Interviewer: A glutamate on one of the target's helices sits amid arginine, serine and phenylalanine side chains from our nanobody. The target is a YchJ-like middle NTF2-like domain-containing protein from Gammaproteobacteria.

Target sequence: MLCFCKSGESFSNCCEALLSGKTQADTCEQLMRSRYSAFAVGNAAYLLTTSSTNLAKTLTEQELIETCDTFSFVHLDVLNHQQDTVEFIAHLLLGDQHHQIHERSHFIKQSGNWKYDTGQLSDTPIIKLSRNDACPCQSGKKFKKCHSV

Starting nanobody: QVQLQQSGGGLVQAGGSLRLSCAASGRNFILSRIGWFRQAPGKEREFVGGIFWASGRATYADSVRGRFTISRDDAKATVYLQMNSLKPEDTAVYYCATPEGFAPGVRGVNPDIWGQGTQVTVSS

Predicted structure:
Amino acid sequence: MLCFCKSGESFSNCCEALLSGKTQADTCEQLMRSRYSAFAVGNAAYLLTTSSTNLAKTLTEQELIETCDTFSFVHLDVLNHQQDTVEFIAHLLLGDQHHQIHERSHFIKQSGNWKYDTGQLSDTPIIKLSRNDACPCQSGKKFKKCHSV
Amino acid sequence: QVQLQQSGGGLVQAGGSLRLSCAASGRNFILSRIGWFRQAPGKEREFVGGIFWASGRATYADSVRGRFTISRDDAKATVYLQMNSLKPEDTAVYYCATPEGFAPGVRGVNPDIWGQGTQVTVSS
Repeated sequence: MLCFCKSGESFSNCCEALLSGKTQADTCEQLMRSRYSAFAVGNAAYLLTTSSTNLAKTLTEQELIETCDTFSFVHLDVLNHQQDTVEFIAHLLLGDQHHQIHERSHFIKQSGNWKYDTGQLSDTPIIKLSRNDACPCQSGKKFKKCHSV
Repeated sequence: QVQLQQSGGGLVQAGGSLRLSCAASGRNFILSRIGWFRQAPGKEREFVGGIFWASGRATYADSVRGRFTISRDDAKATVYLQMNSLKPEDTAVYYCATPEGFAPGVRGVNPDIWGQGTQVTVSS
């Protein structure tokens, strides 16, 4: 299967290797994509361990589980990346509402490993989907034939 | 620019009630948690409770559970802290706060964005 992060690679050759701990992220973009995949599959433990020490003190695994359970993560667009930043739009569904995370994320290395540290969210619209709208997952299917509940 | 504007507060006798408000602006907050914190004179700031906007589900510190209720009004982009059965020990400056990025937690923490603070004084 293709990776949830929309890299175009197979899941087993992309984010699965990072989620399982078989490999470590070489770039902050790879870490960001793996964290998106973790949200998509509900892997809250991975999200906690890939947070910086200061950020992890602000979180509980239960809060992360709640976020993963509340939204369906259906698409990712990486807009820009630099050595320690990634700008992306993640597309989320809550019932028939299309939400977006548009964030410029900052990453740091701790003990040689990339961690998510902080970010700045941009304002984004909430779009109510009709049954015949294109699904935000970009499968080419209508919402009613794809992610409509 | 994300801003949290607080209102409410004041002086009340023990056993009384107050409602604090935290009006949020600068983005939609459906993806965010809003936390309430308090700091009494000479003490460290402590978590009071928080709400996940999307679910409306709130959590509370043990010291206030059963007495305080957090709610939100989507149309006004406002979070409320309803404080009942107030005790002198609840006297503090109360703050609402939220992270700037997509960081879904506010428990036990230093969020990035803070309201200006609201004094609550409970007389015995």

How do they meet?

Designer: Every structure here is modeled, so every effect on binding is a prediction. Numbering runs sequentially along each chain, not by an antibody scheme. That glutamate is E66. The binder's CDR1 and CDR2 cover its helix and the nearby F71, while CDR3 runs along target residues G119 to L121 and places F102 among hydrophobic side chains. We judge each candidate against the reference, the best design so far.

Interviewer: Is this binder improved by P104Y?

Designer: It appears not; predicted binding hardly changes. In CDR3, proline rests against the target's L59 and L64. Tyrosine instead meets L55 and T118 and hydrogen-bonds to the D117 backbone, seemingly an even trade. Proline stays.

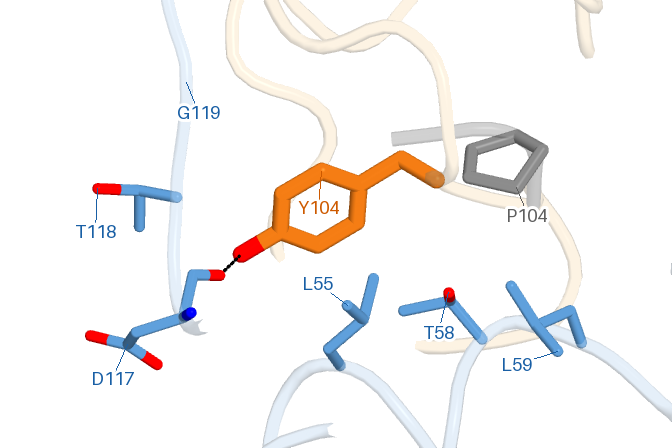
P104Y near target L55, D117 and T118, with the old binder laid onto the new pose; the old side chain is gray, the new orange and target residues blue. The close-ups each come from a single predicted structure, whose polar contacts are dashed; only those that persist from model to model count as bonds in the text.

Interviewer: Would G101L be a step backward?

Designer: Yes, predicted binding worsens. Leucine reaches the target's L55, Y116 and T118 but gives up glycine's backbone hydrogen bond with G119. The binder's F102 also leaves target L121, and its N28 loses a bond to T124. A side chain here probably disturbs the close backbone pairing, so we keep glycine.

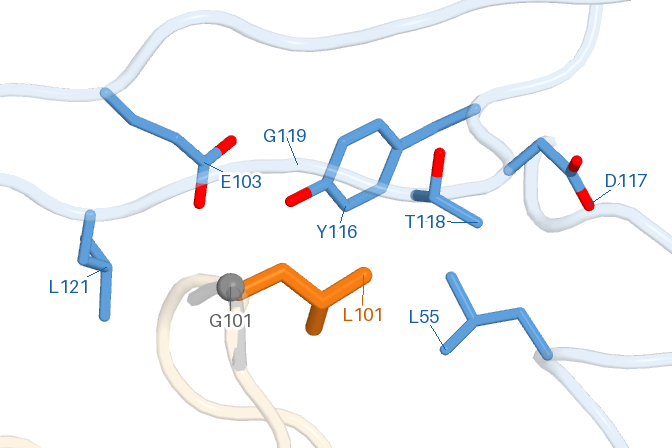
G101L beside target L55, Y116, T118 and G119.

Interviewer: Up, down or flat: how does R33Y+A54V+F102M+G108L affect binding?

Designer: Sharply down in the prediction, with no reliable placement of the binder. In the reference, R33 forms a salt bridge with target E66 and hydrogen-bonds to E63 and T67, while F102 nestles against F39 and I101. Losing either could be costly, but A54V, by target F71, and G108L, near K57, may share the blame.

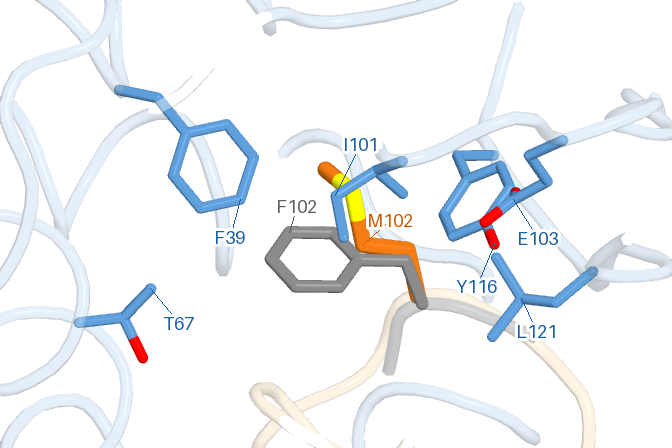
F102M with target F39, T67, I101 and L121.

Interviewer: Does F52Y+R57S+G101L+F102Y represent an improvement?

Designer: No, a large predicted regression, again without a trustworthy pose. It removes R57's salt bridge to target E66, adds hydroxyls to rings lying in largely hydrophobic surroundings, and repeats G101L, already unfavorable alone. Their effects can't be separated.

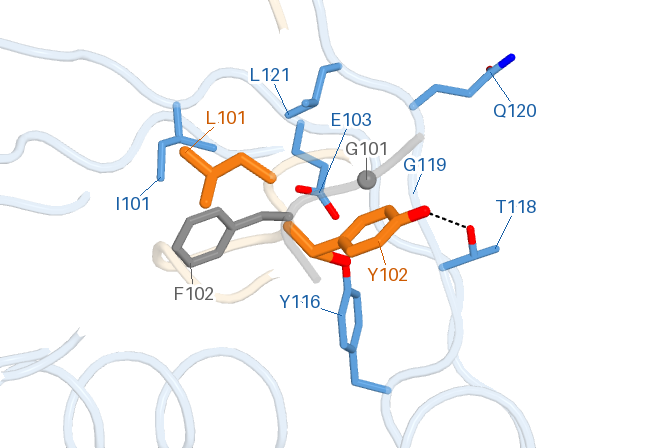
F102Y and G101L near target I101, E103, Y116 and G119.

Interviewer: Is S55E+F102W an improvement or a regression?

Designer: A regression, as modeled. In CDR2, serine bonds to target E66; glutamate turns to T70, perhaps avoiding the like charge. Tryptophan keeps target F39 and I101 and reaches F73 and F88, but loses T67 and L121. The binder's E100 also loses its backbone bond with L121. Either change could be responsible.

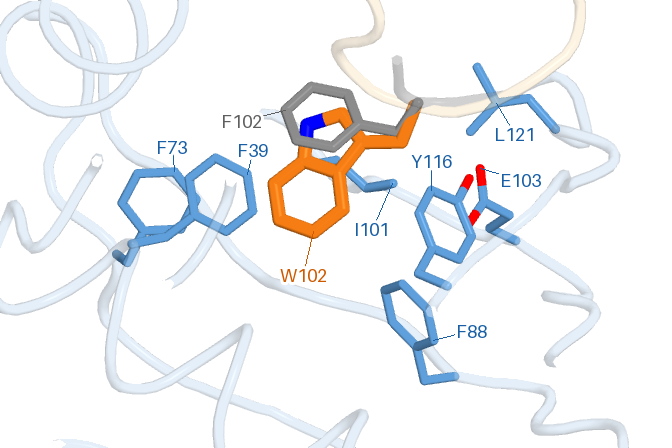
F102W among target F39, F73, F88 and I101.

Interviewer: Is the binder improved by F102L?

Designer: It appears not; predicted binding is far worse. Leucine keeps target F39 and the backbone bond to E103, and adds one to Y116, but no longer reaches T67, I101 or L121. CDR1's contacts shift too. This lone change suggests that the pocket needs the breadth of phenylalanine's ring, beyond simple hydrophobicity.

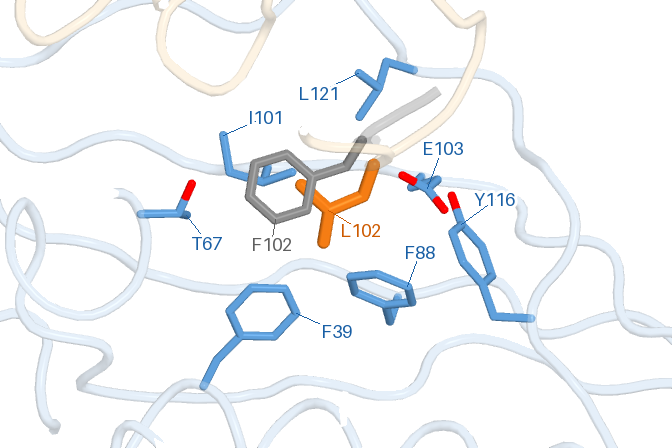
F102L with target F39, T67, I101 and E103.

Interviewer: Would S55T be a step backward?

Designer: No, a predicted step forward, and it becomes the reference. Threonine preserves the hydrogen bond to target E66, and the binder's P104 gains contact with T67. The added methyl may steady the hydroxyl beside the helix, though the contacts don't fully explain the gain.

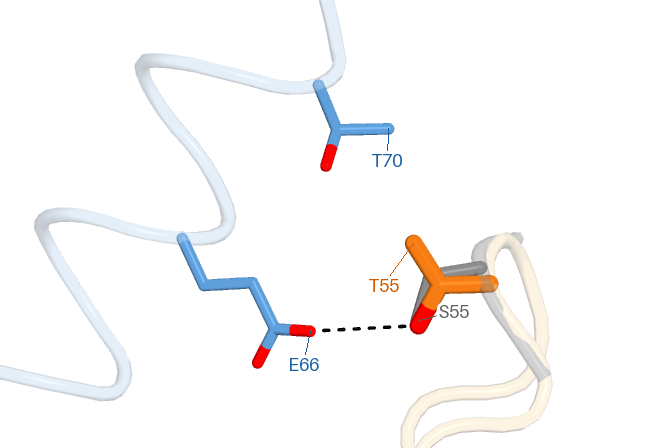
S55T beside target E66 and T70.

Interviewer: Up, down or flat for F52Y+G105L?

Designer: Down by a wide margin, in the model. F52 lies across the target's E66, T67, T70 and F71. Tyrosine hydrogen-bonds to T67 but abandons T70 and F71. Leucine at 105 presses against target T58, where glycine only grazes it, and CDR1 loses touch with I126. Either addition might displace the binder; neither is kept.

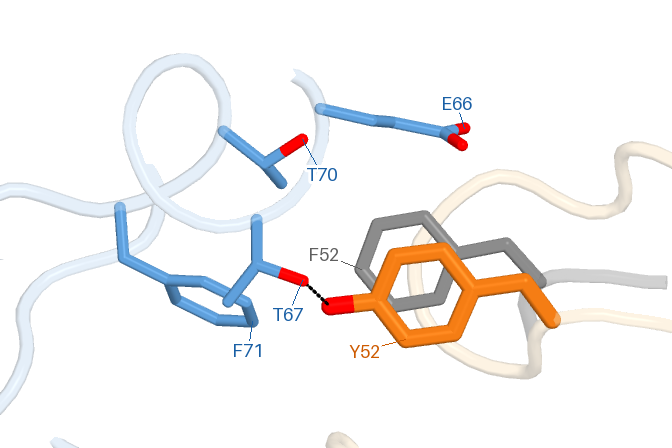
F52Y with target E66, T67, T70 and F71.

Interviewer: Does I30T+L31T+A103G+G108N represent an improvement?

Designer: Yes, a predicted improvement, and the whole set joins the reference. The smaller, more polar threonines in CDR1 keep target H99 and F71, respectively, while giving up I126 and I101 in this model. Glycine at 103 gains a backbone bond to target Y116, perhaps because the loop can settle closer. N108 loses glycine's backbone bond with K57. Several contacts vanish, so contacts alone don't explain the result, and no single change earns the credit.

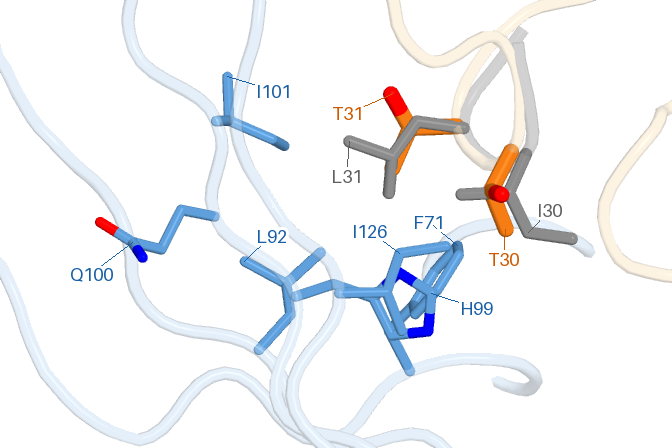
I30T and L31T near target F71, H99, I101 and I126.

Interviewer: Is R27D an improvement or a regression?

Designer: A large regression in predicted binding. This CDR1 arginine lies against target L121 and D123. Aspartate loses L121 and puts a negative charge close to D123, while the binder's N28 loses its backbone bond to that same residue. Repulsion is a likely cause, so arginine stays.

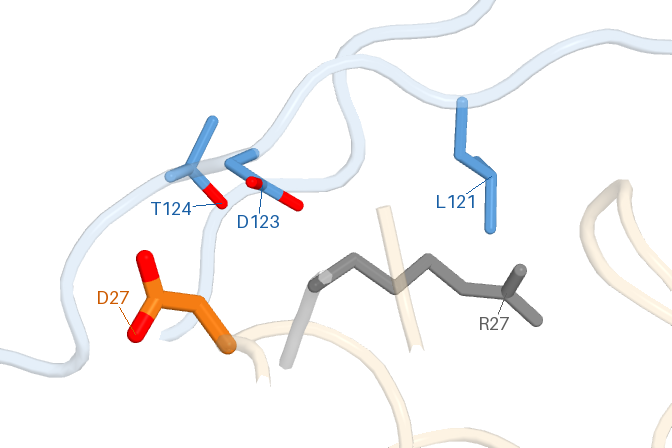
R27D beside target L121, D123 and T124.

Interviewer: Is the binder improved by R27Q+S32R+G103L+R107K?

Designer: It appears not; modeled binding worsens. Glutamine stays by target D123, without the positive charge or the L121 contact. Position 32 only skims L121 either way. Leucine at 103 trades the backbone bond to target Y116 for contact with L55, L59 and Y116. K107 loses arginine's salt bridge to E63 and backbone bond with T58. Those lost polar links may matter, though none is isolated.

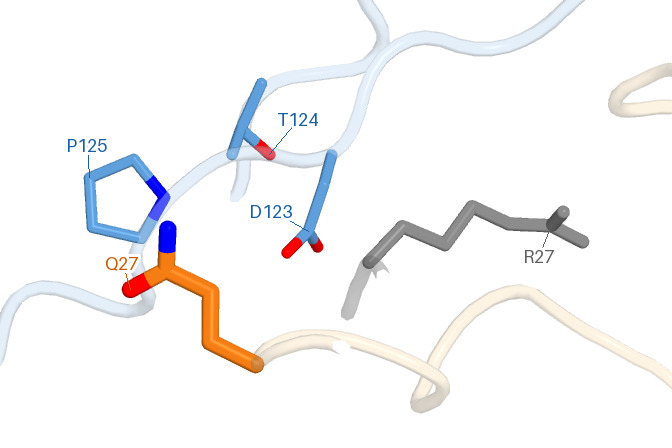
R27Q near target D123, T124 and P125, with the old binder laid onto the new pose.

Interviewer: Would T55S+P104T be a step backward?

Designer: No, the prediction is more like standing still, so the reference holds. Serine keeps the bond to target E66 but loses threonine's contact with T70, and T104 meets L55 as proline does. Threonine's earlier advantage at 55 may depend on context, or be offset here by P104T.

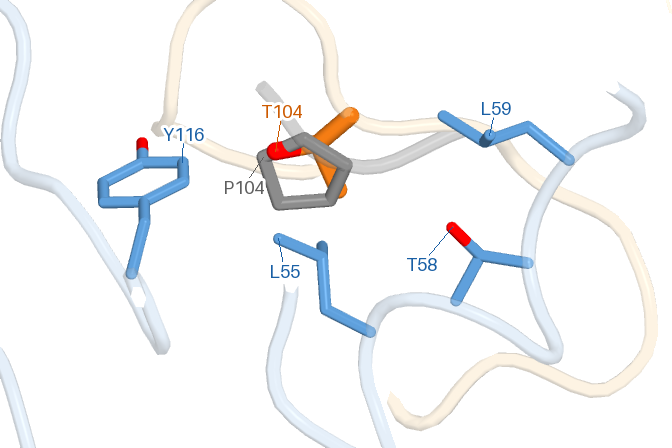
P104T near target L55, T58, L59 and Y116.

Interviewer: Up, down or flat for F52S+G105D?

Designer: Steeply down, as computed, and the model finds no convincing complex. Serine removes the ring covering target T67, T70 and F71. Aspartate adds bulk and charge where glycine's backbone bonds to T58. Both are plausible culprits.

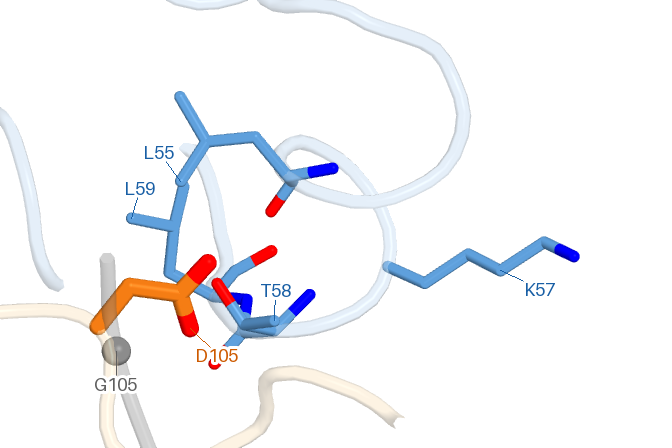
G105D near target K57, T58 and L59, with the variant laid onto the earlier design's pose.

Interviewer: Does T30S+S32N+F102N+G103L represent an improvement?

Designer: No, a major predicted regression. S30 hydrogen-bonds to target H99, which threonine simply touches, and position 32 remains marginal. N102 adds a bond to target E103 but loses F39, T67 and F73, while L103 forfeits the Y116 bond. Stripping the ring from that pocket is a likely contributor, given F102L.

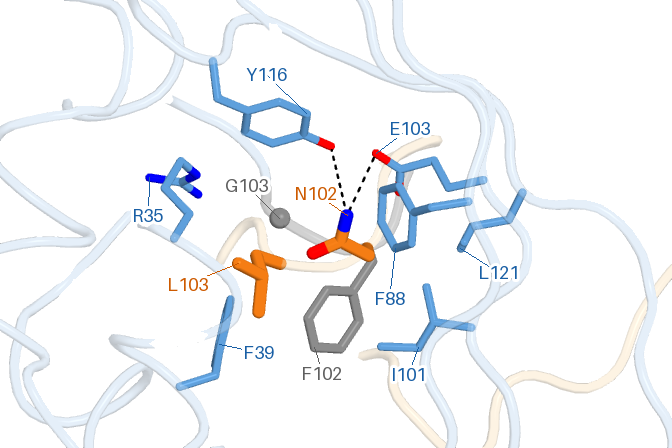
F102N and G103L near target F39, I101, E103 and Y116.

Interviewer: Is E100T+P104G an improvement or a regression?

Designer: A predicted improvement, and both changes carry forward. Threonine gives up glutamate's contact with target Q120, keeps the backbone bond with L121 and adds a hydrogen bond to the G119 backbone. Glycine largely relinquishes proline's contact with L55. A short hydroxyl side chain may suit the strand, and glycine may let the loop relax, but their shares are unknown.

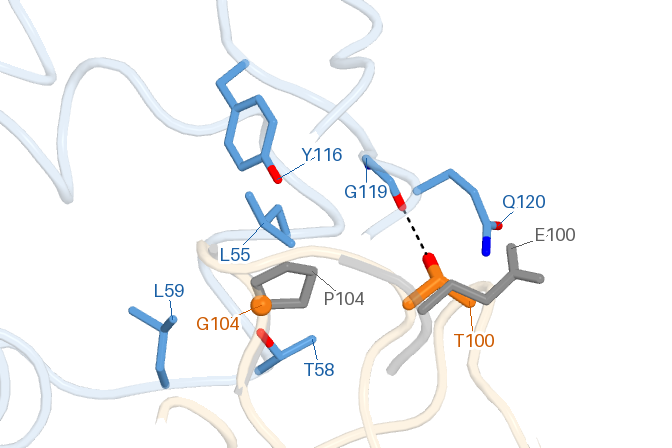
E100T and P104G near target L55, G119 and Q120.

Interviewer: Which design comes out best overall?

Designer: That one, carrying I30T+L31T+S55T+E100T+A103G+P104G+G108N. Its modeled interface is confident, and it is predicted to bind far better than the start.

Final sequence: QVQLQQSGGGLVQAGGSLRLSCAASGRNFTTSRIGWFRQAPGKEREFVGGIFWATGRATYADSVRGRFTISRDDAKATVYLQMNSLKPEDTAVYYCATPTGFGGGVRNVNPDIWGQGTQVTVSS

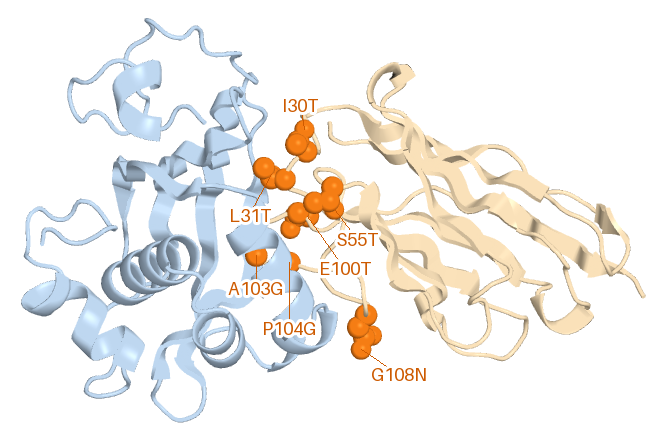
The final complex, with the target pale blue, the binder pale orange and side chains that differ from the start as orange spheres.

Interviewer: What does this target want from a binder?

Designer: The predictions favor phenylalanine at binder position 102, filling the pocket of target F39, T67, F73 and I101. Leucine there is much poorer, and no candidate with another replacement keeps pace. They also favor keeping F52 across T70 and F71, though it is only changed in combination.

The target's acidic residues appear to suit arginines: R27 by D123, R33 and R57 at E66, and R107 at E63. Only R27 is changed alone. A small hydroxyl side chain at 55 completes the grip on E66.

In CDR3, the models favor close backbone contact, with T100 and G101 along the target's G119 to L121 and G105 against T58. Position 104 seems tolerant, and threonines suffice at 30 and 31. The predictions argue against an acid facing D123 and bulk at 101, and more tentatively against an acid at 55 or larger side chains at 103 and 105.